# Substitutions in a minibinder against an Acidobacteriota anti-sigma factor antagonist

The target is an anti-sigma factor antagonist from Acidobacteriota.

Target sequence: MLVEFENQGDVCVLRLHGRFATGRDSSYLRAKTDELKSSGSCKVLADFSQVDYIDSTGIGFLIAIYTSILRNPRGRFVLANLNRRVREVLELTRLANVMPIYPSVESAFEALRETQASKQAS

Starting binder: DEEVEIEDGRYRKRVRVIGRDEDGRIRRLEIEGEREDEDGRRLRLQRYFDAEDGEYRLRFRLSADDEEDDAPWVTIDISKDFFRTMVANQ

Modelled complex:
Amino acid sequence: MLVEFENQGDVCVLRLHGRFATGRDSSYLRAKTDELKSSGSCKVLADFSQVDYIDSTGIGFLIAIYTSILRNPRGRFVLANLNRRVREVLELTRLANVMPIYPSVESAFEALRETQASKQAS
Amino acid sequence: DEEVEIEDGRYRKRVRVIGRDEDGRIRRLEIEGEREDEDGRRLRLQRYFDAEDGEYRLRFRLSADDEEDDAPWVTIDISKDFFRTMVANQ
Repeated sequence: MLVEFENQGDVCVLRLHGRFATGRDSSYLRAKTDELKSSGSCKVLADFSQVDYIDSTGIGFLIAIYTSILRNPRGRFVLANLNRRVREVLELTRLANVMPIYPSVESAFEALRETQASKQAS
Repeated sequence: DEEVEIEDGRYRKRVRVIGRDEDGRIRRLEIEGEREDEDGRRLRLQRYFDAEDGEYRLRFRLSADDEEDDAPWVTIDISKDFFRTMVANQ
């Protein structure tokens, strides 16, 4: 699993590549979570276009990012481009209730802009 | 212990409340969910939420019944808000 950060305006896009598999990824993913936390980014968009499978390690990574980002009251964490298998796993975990899922990066960006303009409805 | 079993088509879930705090809020919750994928394989998700002494933890494992017997368990410290949100939405 490879995680790349790409800043587009005030949004940090996480480009995710490969499969979330094995516990060996957990130290790498923890380091990436720490890197994101240190960056001070509060709007994060995870792009799943290159991800076809997710396991416990990947779910843990998403939860770690979520808890880190949402310590900031202005924090937002959204997901985009999930295939059906990954979406079904996230729905099984109920994470879709706290991590909004969008069909495309474009729709996720629009949602992040609308939330900012509306002064964040709770 | 309180236990509820939910079945909805290809989905089955068992939720068990293990303990509550003094205010009646859930302190320990166990959830086991199963669903059949498109290939007829059974996916199983086990989740354990635990709150003790102001610390909140989630321990979980996602496994397929015919692919891996030893899918890894993951334990993660979580926020109080995440714990309450997830527990309430079960």

All structures and binding effects here are model predictions, so experiments might show something different.

## The binder's helix and third strand

The first mutant changes the binder's isoleucine 78 to methionine and phenylalanine 82 to tyrosine. Ile78, in a loop, only grazes the target's Ile63 and Thr67, while Phe82, in the helix, sits against the target's Ile63, Tyr66, Thr67 and Leu95. What the pair produces is much weaker predicted binding. The complex can no longer be modelled reliably, so there are no new contacts to read. A hydroxyl may be unwelcome in that largely nonpolar patch, but either substitution could be responsible.

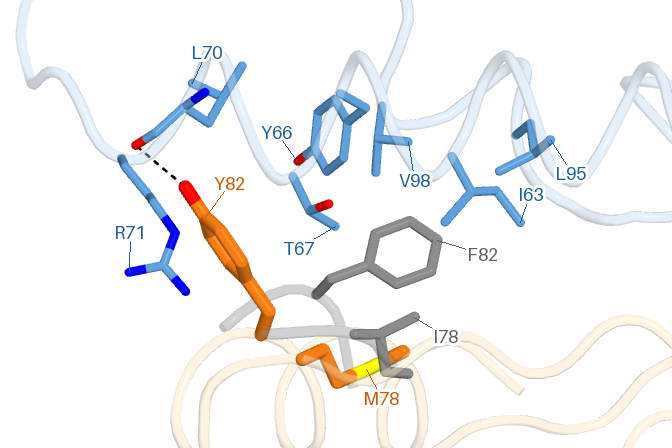
Phenylalanine 82 to tyrosine and isoleucine 78 to methionine near the target's Ile63, Tyr66, Thr67 and Leu95, with old side chains gray, new ones orange and target residues blue. The close-ups each come from a single predicted structure, whose polar contacts are dashed; the text follows the consensus of the predictions, so the two can differ.

Next come glycine 33 to alanine and serine 79 to threonine. Gly33, on strand 3, has no consistent contact, and Ser79, in a loop, just brushes the target's Thr67. Introduced into the binder, these improve the predicted affinity, and this mutant becomes the current lead. Ala33 now rests on the target's Leu92, and Thr79 on its Thr67. Each adds a methyl group that plausibly fills a small gap, though their contributions can't be separated.

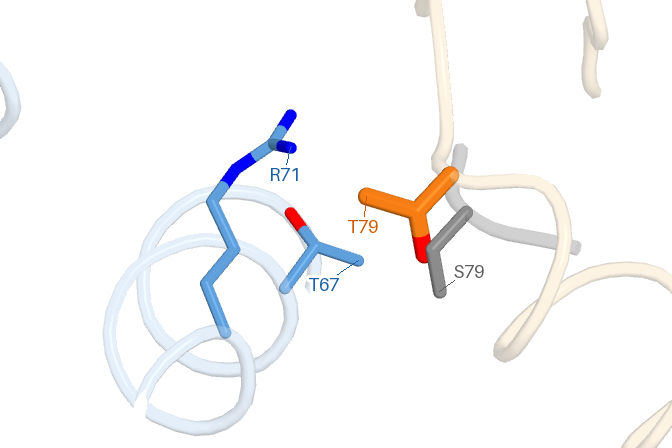
Serine 79 to threonine beside the target's Thr67 and Arg71.

Arginine 35 to methionine comes with phenylalanine 82 to alanine. Arg35 forms a salt bridge with the target's Glu91, and Phe82 covers the patch around the target's Ile63. In the model, the pair appears to impair binding. Met35 lies against the target's Glu88 and Leu92, while Ala82 keeps the target's Tyr66 and Thr67 but misses Ile63 and Leu95. A few contacts form elsewhere, but they probably don't make up for the lost ring, the lost salt bridge, or both.

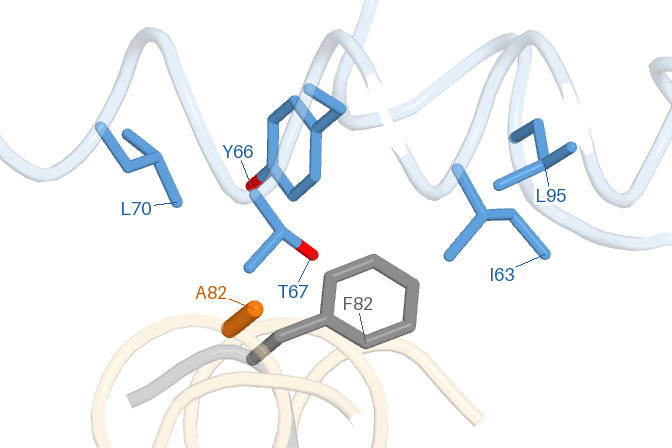
Phenylalanine 82 to alanine, with the target's Ile63, Tyr66, Thr67 and Leu95.

Now take glutamate 34 to leucine, on strand 3, where Glu34 makes only glancing contact with the target's Leu92. Swap in leucine and the binder is expected to bind much like the current lead, which stays in place. Leu34 finds no lasting partner. Neighboring side chains on a strand point to opposite faces, so with Ala33 facing the target, this one probably faces away.

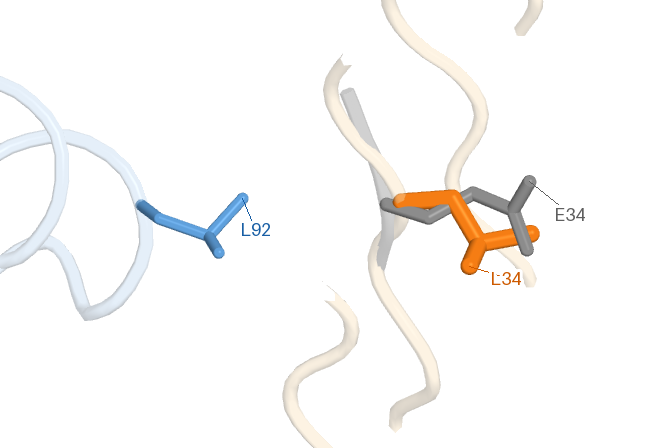
Glutamate 34 to leucine near the target's Leu92.

## Loops and edges of the interface

The next mutant combines leucine 43 to histidine with asparagine 89 to tyrosine. Leu43, on strand 4, skims the target's Val89 and Leu92, and Asn89, in the helix, makes a backbone hydrogen bond with the target's Arg94. The result is weaker predicted binding. His43 hardly reaches the target's Leu92, and Tyr89 lies on the target's Asn97 and Val98 without the hydrogen bond. The cost could come from losing that bond or from placing a polar ring beside nonpolar residues.

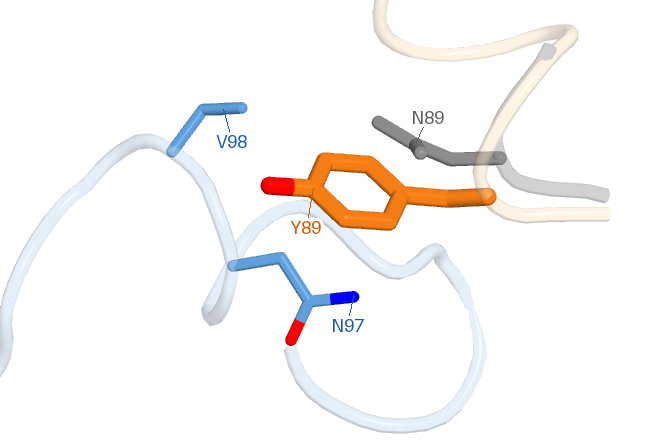
Asparagine 89 to tyrosine beside the target's Asn97 and Val98.

Threonine 79 to leucine alters the loop residue that rests on the target's Thr67. It leaves the computed affinity about the same and is not carried forward. Leu79 reaches the target's Leu70 and Arg71 as well as Thr67, but the binder's Ala33 and Phe82 each lose a contact while others form. The gains and losses may simply cancel.

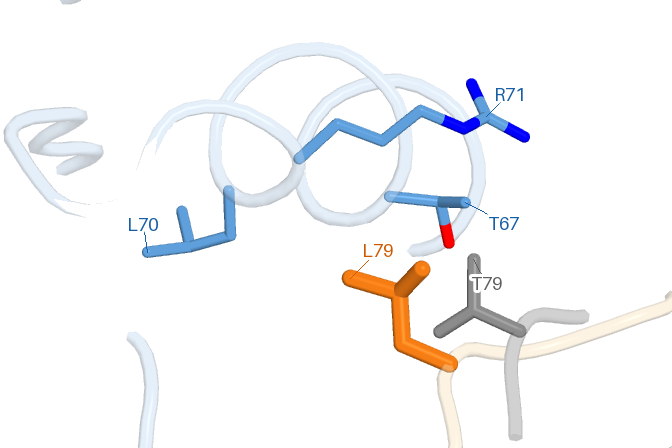
Threonine 79 to leucine, with the target's Thr67, Leu70 and Arg71.

Glutamate 38 to glutamine removes the charge from a loop residue that forms a salt bridge with the target's Arg84. This appears to have little effect on predicted binding, so Glu38 stays. Gln38 lies against the same arginine and hydrogen bonds to it, which suggests that a neutral acceptor can stand in for the acid.

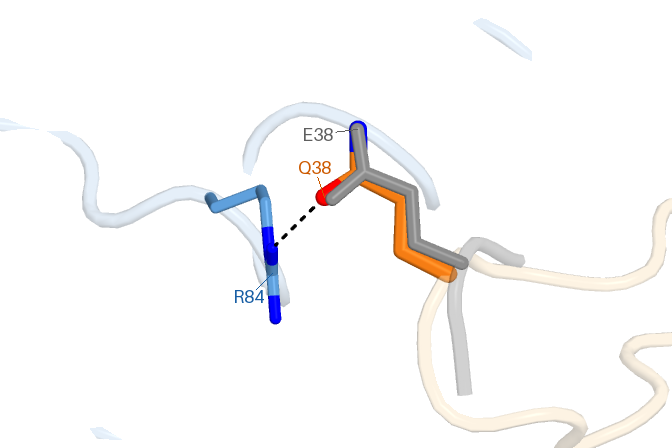
Glutamate 38 to glutamine beside the target's Arg84.

Arginine 61 to lysine is paired with phenylalanine 82 to histidine. Arg61, on strand 5, grazes the target's Ser56, while Phe82 contacts the target's Ile63, Tyr66, Thr67 and Leu95. Swap these in and the binder ends up a much weaker one in the prediction. Lys61 behaves much as the arginine does. His82 keeps the target's Tyr66 and Thr67 and hydrogen bonds to the backbone of its Leu70, but leaves Ile63 and Leu95. The binder's Thr79 and Met86 lose contacts too, as does Arg35. Every replacement of Phe82 so far accompanies a predicted loss, which points to a need for a nonpolar ring, though none is tested alone.

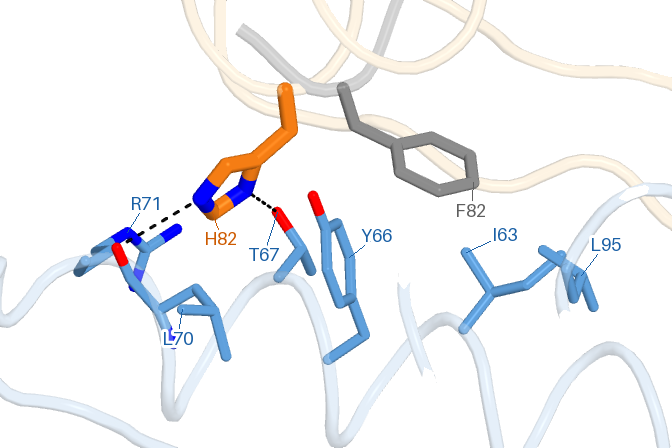
Phenylalanine 82 to histidine, with the target's Ile63, Tyr66, Thr67, Leu70 and Leu95.

Another mutant changes valine 74 to alanine and threonine 79 to aspartate. Val74, on strand 6, leans on the target's Ser56, and Thr79 on its Thr67. What these produce is weaker modelled binding. Both new residues keep the same partners, although the binder's Ala33 comes off the target's Leu92. Alanine offers less surface and aspartate is costly to strip of water, so either could contribute.

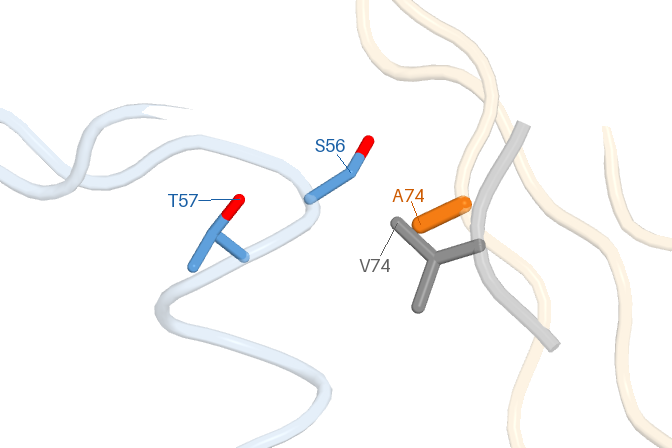
Valine 74 to alanine near the target's Ser56 and Thr57.

## The sheet and the loop beside it

Arginine 47 to glutamine is on strand 4, where Arg47 lies against the target's Thr93 and hydrogen bonds to its backbone. Introduced alone, it improves the predicted affinity, and this mutant takes over as the current lead. Gln47 makes only faint contact with that threonine, so the contacts don't explain the gain. One possibility is relief from having a positive charge near the target's Arg94.

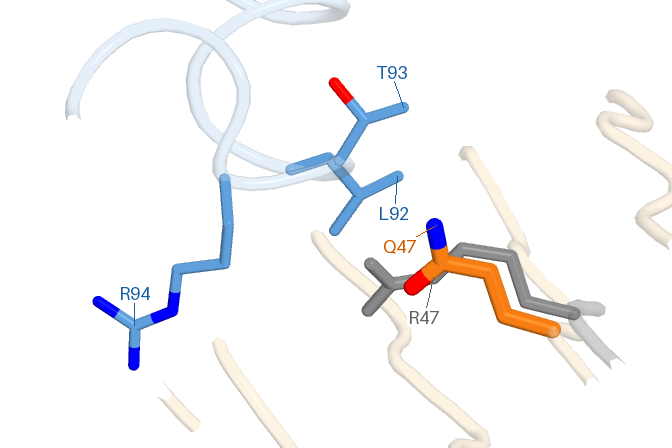
Arginine 47 to glutamine, with the target's Leu92, Thr93 and Arg94.

Isoleucine 76 to methionine comes with valine 87 to isoleucine. In the current lead, Ile76 on strand 6 sits over the target's Gly60, and Val87 in the helix has no regular partner on the target. The pair appears to improve binding in the model, and both are carried forward. Met76 spans the target's Gly60, Ile63 and Ala64, while Ile87 still makes no consistent contact. Glycine and alanine leave a shallow hollow on a helix, which a long, flexible side chain may fill well. Ile87 could also help indirectly.

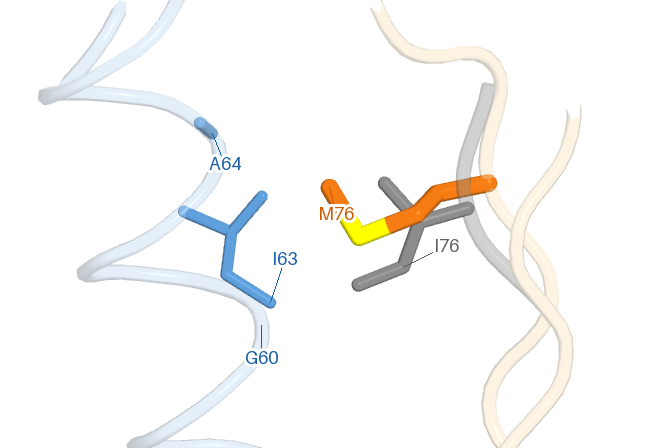
Isoleucine 76 to methionine over the target's Gly60, Ile63 and Ala64.

Next are leucine 62 to glutamate and methionine 76 to leucine. Leu62, on strand 5, contacts the target's Asp55 and Val89 and makes a backbone hydrogen bond with its Ser56, while Met76 covers the hollow just described. Swap in both and the predicted binding is far weaker. Glu62 trades all of those contacts for a hydrogen bond to the target's Tyr53, and Leu76 falls short of the target's Ala64. The glutamate is the likelier cause, since it brings a negative charge to a site bordered by an aspartate and a valine.

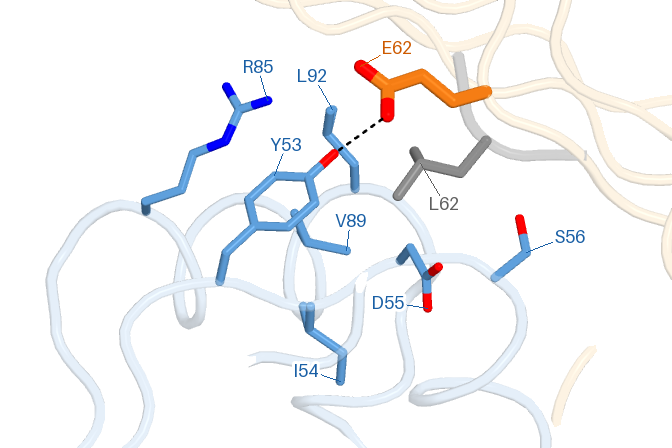
Leucine 62 to glutamate, with the target's Tyr53, Asp55, Ser56 and Val89.

Threonine 79 to tyrosine puts an aromatic ring where the threonine meets the target's Thr67. This produces weaker predicted binding. Tyr79 reaches the target's Arg71 as well as Thr67, but the binder's Met76 loses touch with the target's Gly60. Since leucine is tolerated here, the larger, stiffer ring may be disturbing the neighboring packing.

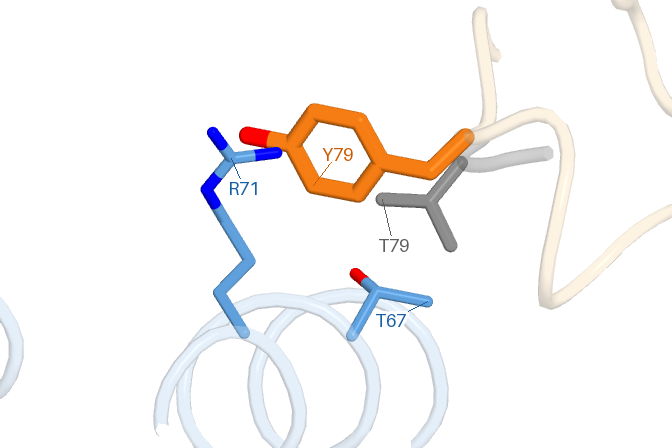
Threonine 79 to tyrosine beside the target's Thr67 and Arg71.

## The charged rim and the central strands

Aspartate 37 to arginine is combined with aspartate 39 to tyrosine. Asp37 sits near the like charge of the target's Glu88, and Asp39, in a loop, has no settled contact. Together they leave the computed affinity essentially unchanged, and neither is kept. Arg37 forms a salt bridge with the target's Glu88 but also approaches its Arg85, while Tyr39 finds no partner. With both charges present on this rim, reversing one on the binder probably just exchanges one repulsion for another.

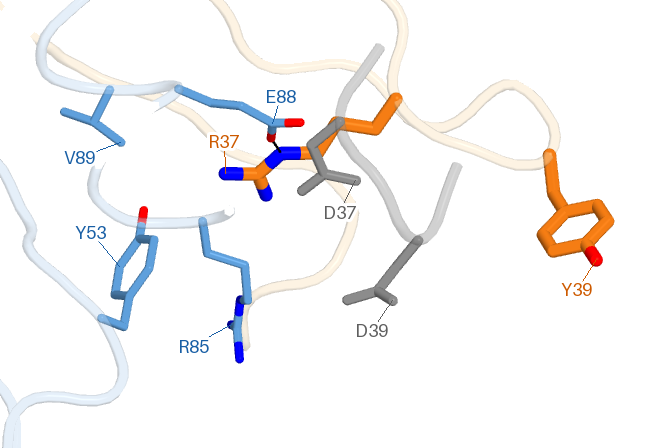
Aspartate 37 to arginine and aspartate 39 to tyrosine, with the target's Tyr53, Arg85, Glu88 and Val89.

Glutamate 38 to arginine comes with isoleucine 78 to phenylalanine. Glu38 is salt-bridged to the target's Arg84, and Ile78 brushes its Ile63. In the prediction, the pair appears to impair binding severely. Arg38 now faces a like charge. Phe78 settles on the target's Ile63, but the binder's Thr79, Phe82 and Met86 each lose a contact. Repulsion would fit with neutral glutamine being tolerated at 38, and crowding would fit with the poor showing of the earlier Met78 mutant, so both remain plausible.

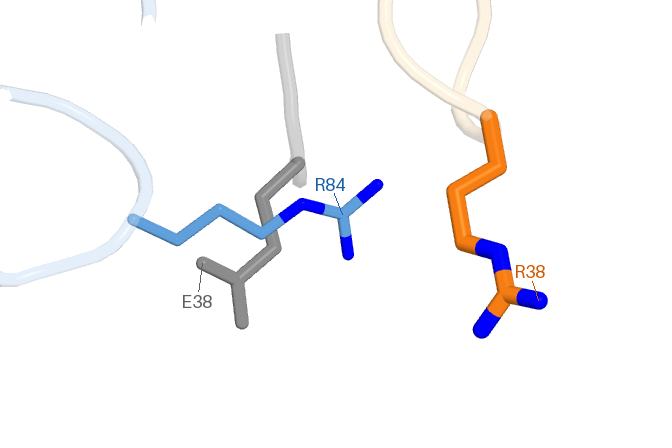
Glutamate 38 to arginine beside the target's Arg84, with the old binder laid onto the new pose.

Now consider aspartate 39 to asparagine with leucine 62 to methionine. Asp39 stays clear of the target, while Leu62 contacts the target's Asp55, Ser56 and Val89. Swap these in and the binder is predicted to behave like the current lead, which is retained. Asn39 also stays clear, and Met62 reproduces the leucine's contacts, including the backbone hydrogen bond. Set beside the glutamate result, this suggests that position 62 needs a nonpolar side chain, with some freedom in shape.

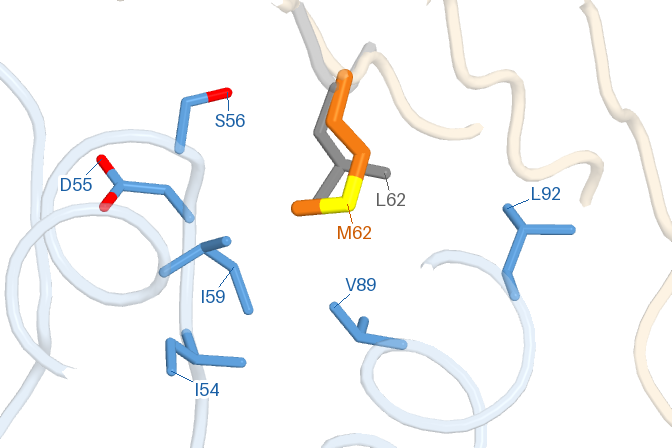
Leucine 62 to methionine, with the target's Asp55, Ser56 and Val89.

Leucine 45 to histidine is paired with threonine 79 to valine. Leu45, on strand 4, presses against the target's Leu92 and Thr93, and Thr79 against its Thr67. What they produce is far weaker predicted binding. Both new residues keep the same partners, so the contacts alone don't explain it. Valine is close to threonine in shape and nonpolar leucine is tolerated at 79, which shifts suspicion to the polar His45 against the target's Leu92.

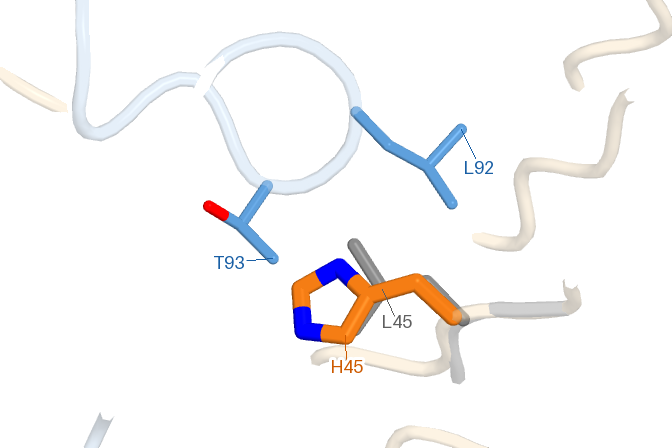
Leucine 45 to histidine beside the target's Leu92 and Thr93.

Arginine 35 to lysine comes with phenylalanine 60 to tyrosine. In the current lead, Arg35 only skims the target's Glu88 and Leu92, and Phe60, on strand 5, lies on the target's Ser56 and Ile59. The pair gives a predicted affinity that is about the same, and it is not adopted. Lys35 forms a salt bridge with the target's Glu91. Tyr60 keeps the ring's packing and hydrogen bonds to the backbone of the target's Ser56 and Gly60. These new bonds may only repay the cost of displacing water.

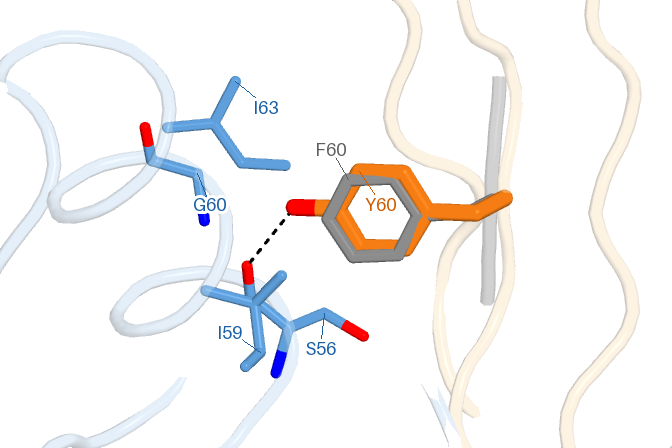
Phenylalanine 60 to tyrosine, with the target's Ser56, Ile59, Gly60 and Ile63.

## What the target wants from a binder

The best design overall carries glycine 33 to alanine, arginine 47 to glutamine, isoleucine 76 to methionine, serine 79 to threonine and valine 87 to isoleucine. It is predicted to bind far better than the starting binder, with a confidently modelled interface.

Final binder: DEEVEIEDGRYRKRVRVIGRDEDGRIRRLEIEAEREDEDGRRLRLQQYFDAEDGEYRLRFRLSADDEEDDAPWVTMDITKDFFRTMIANQ

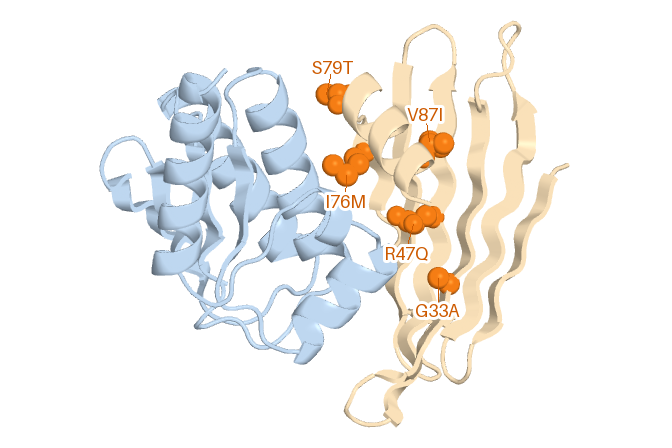
The whole final complex, with the target pale blue, the binder pale orange and the side chains that differ from the start shown as orange spheres.

The predictions favor mostly nonpolar coverage of two target regions. Along the stretch from the target's Asp55 to Thr67, they favor leucine or methionine at binder position 62, phenylalanine or tyrosine at 60, valine at 74, methionine at 76 and phenylalanine at 82. Threonine or leucine suits position 79. Around the target's Leu92 to Val98, the binder's Ala33, Leu45 and Met86 supply the packing, and glutamine is preferred to arginine at 47. At the rim, glutamate or glutamine at binder position 38 suits the target's Arg84.

The predictions disfavor tyrosine at binder position 79. They also argue against replacing Phe82, enlarging Ile78, putting polar side chains at 45 or 62, and facing the target's Arg84 with a positive charge, although that evidence comes from paired substitutions. Extra salt bridges and hydrogen bonds bring no clear predicted gain here, so the models favor preserving the close nonpolar fit first.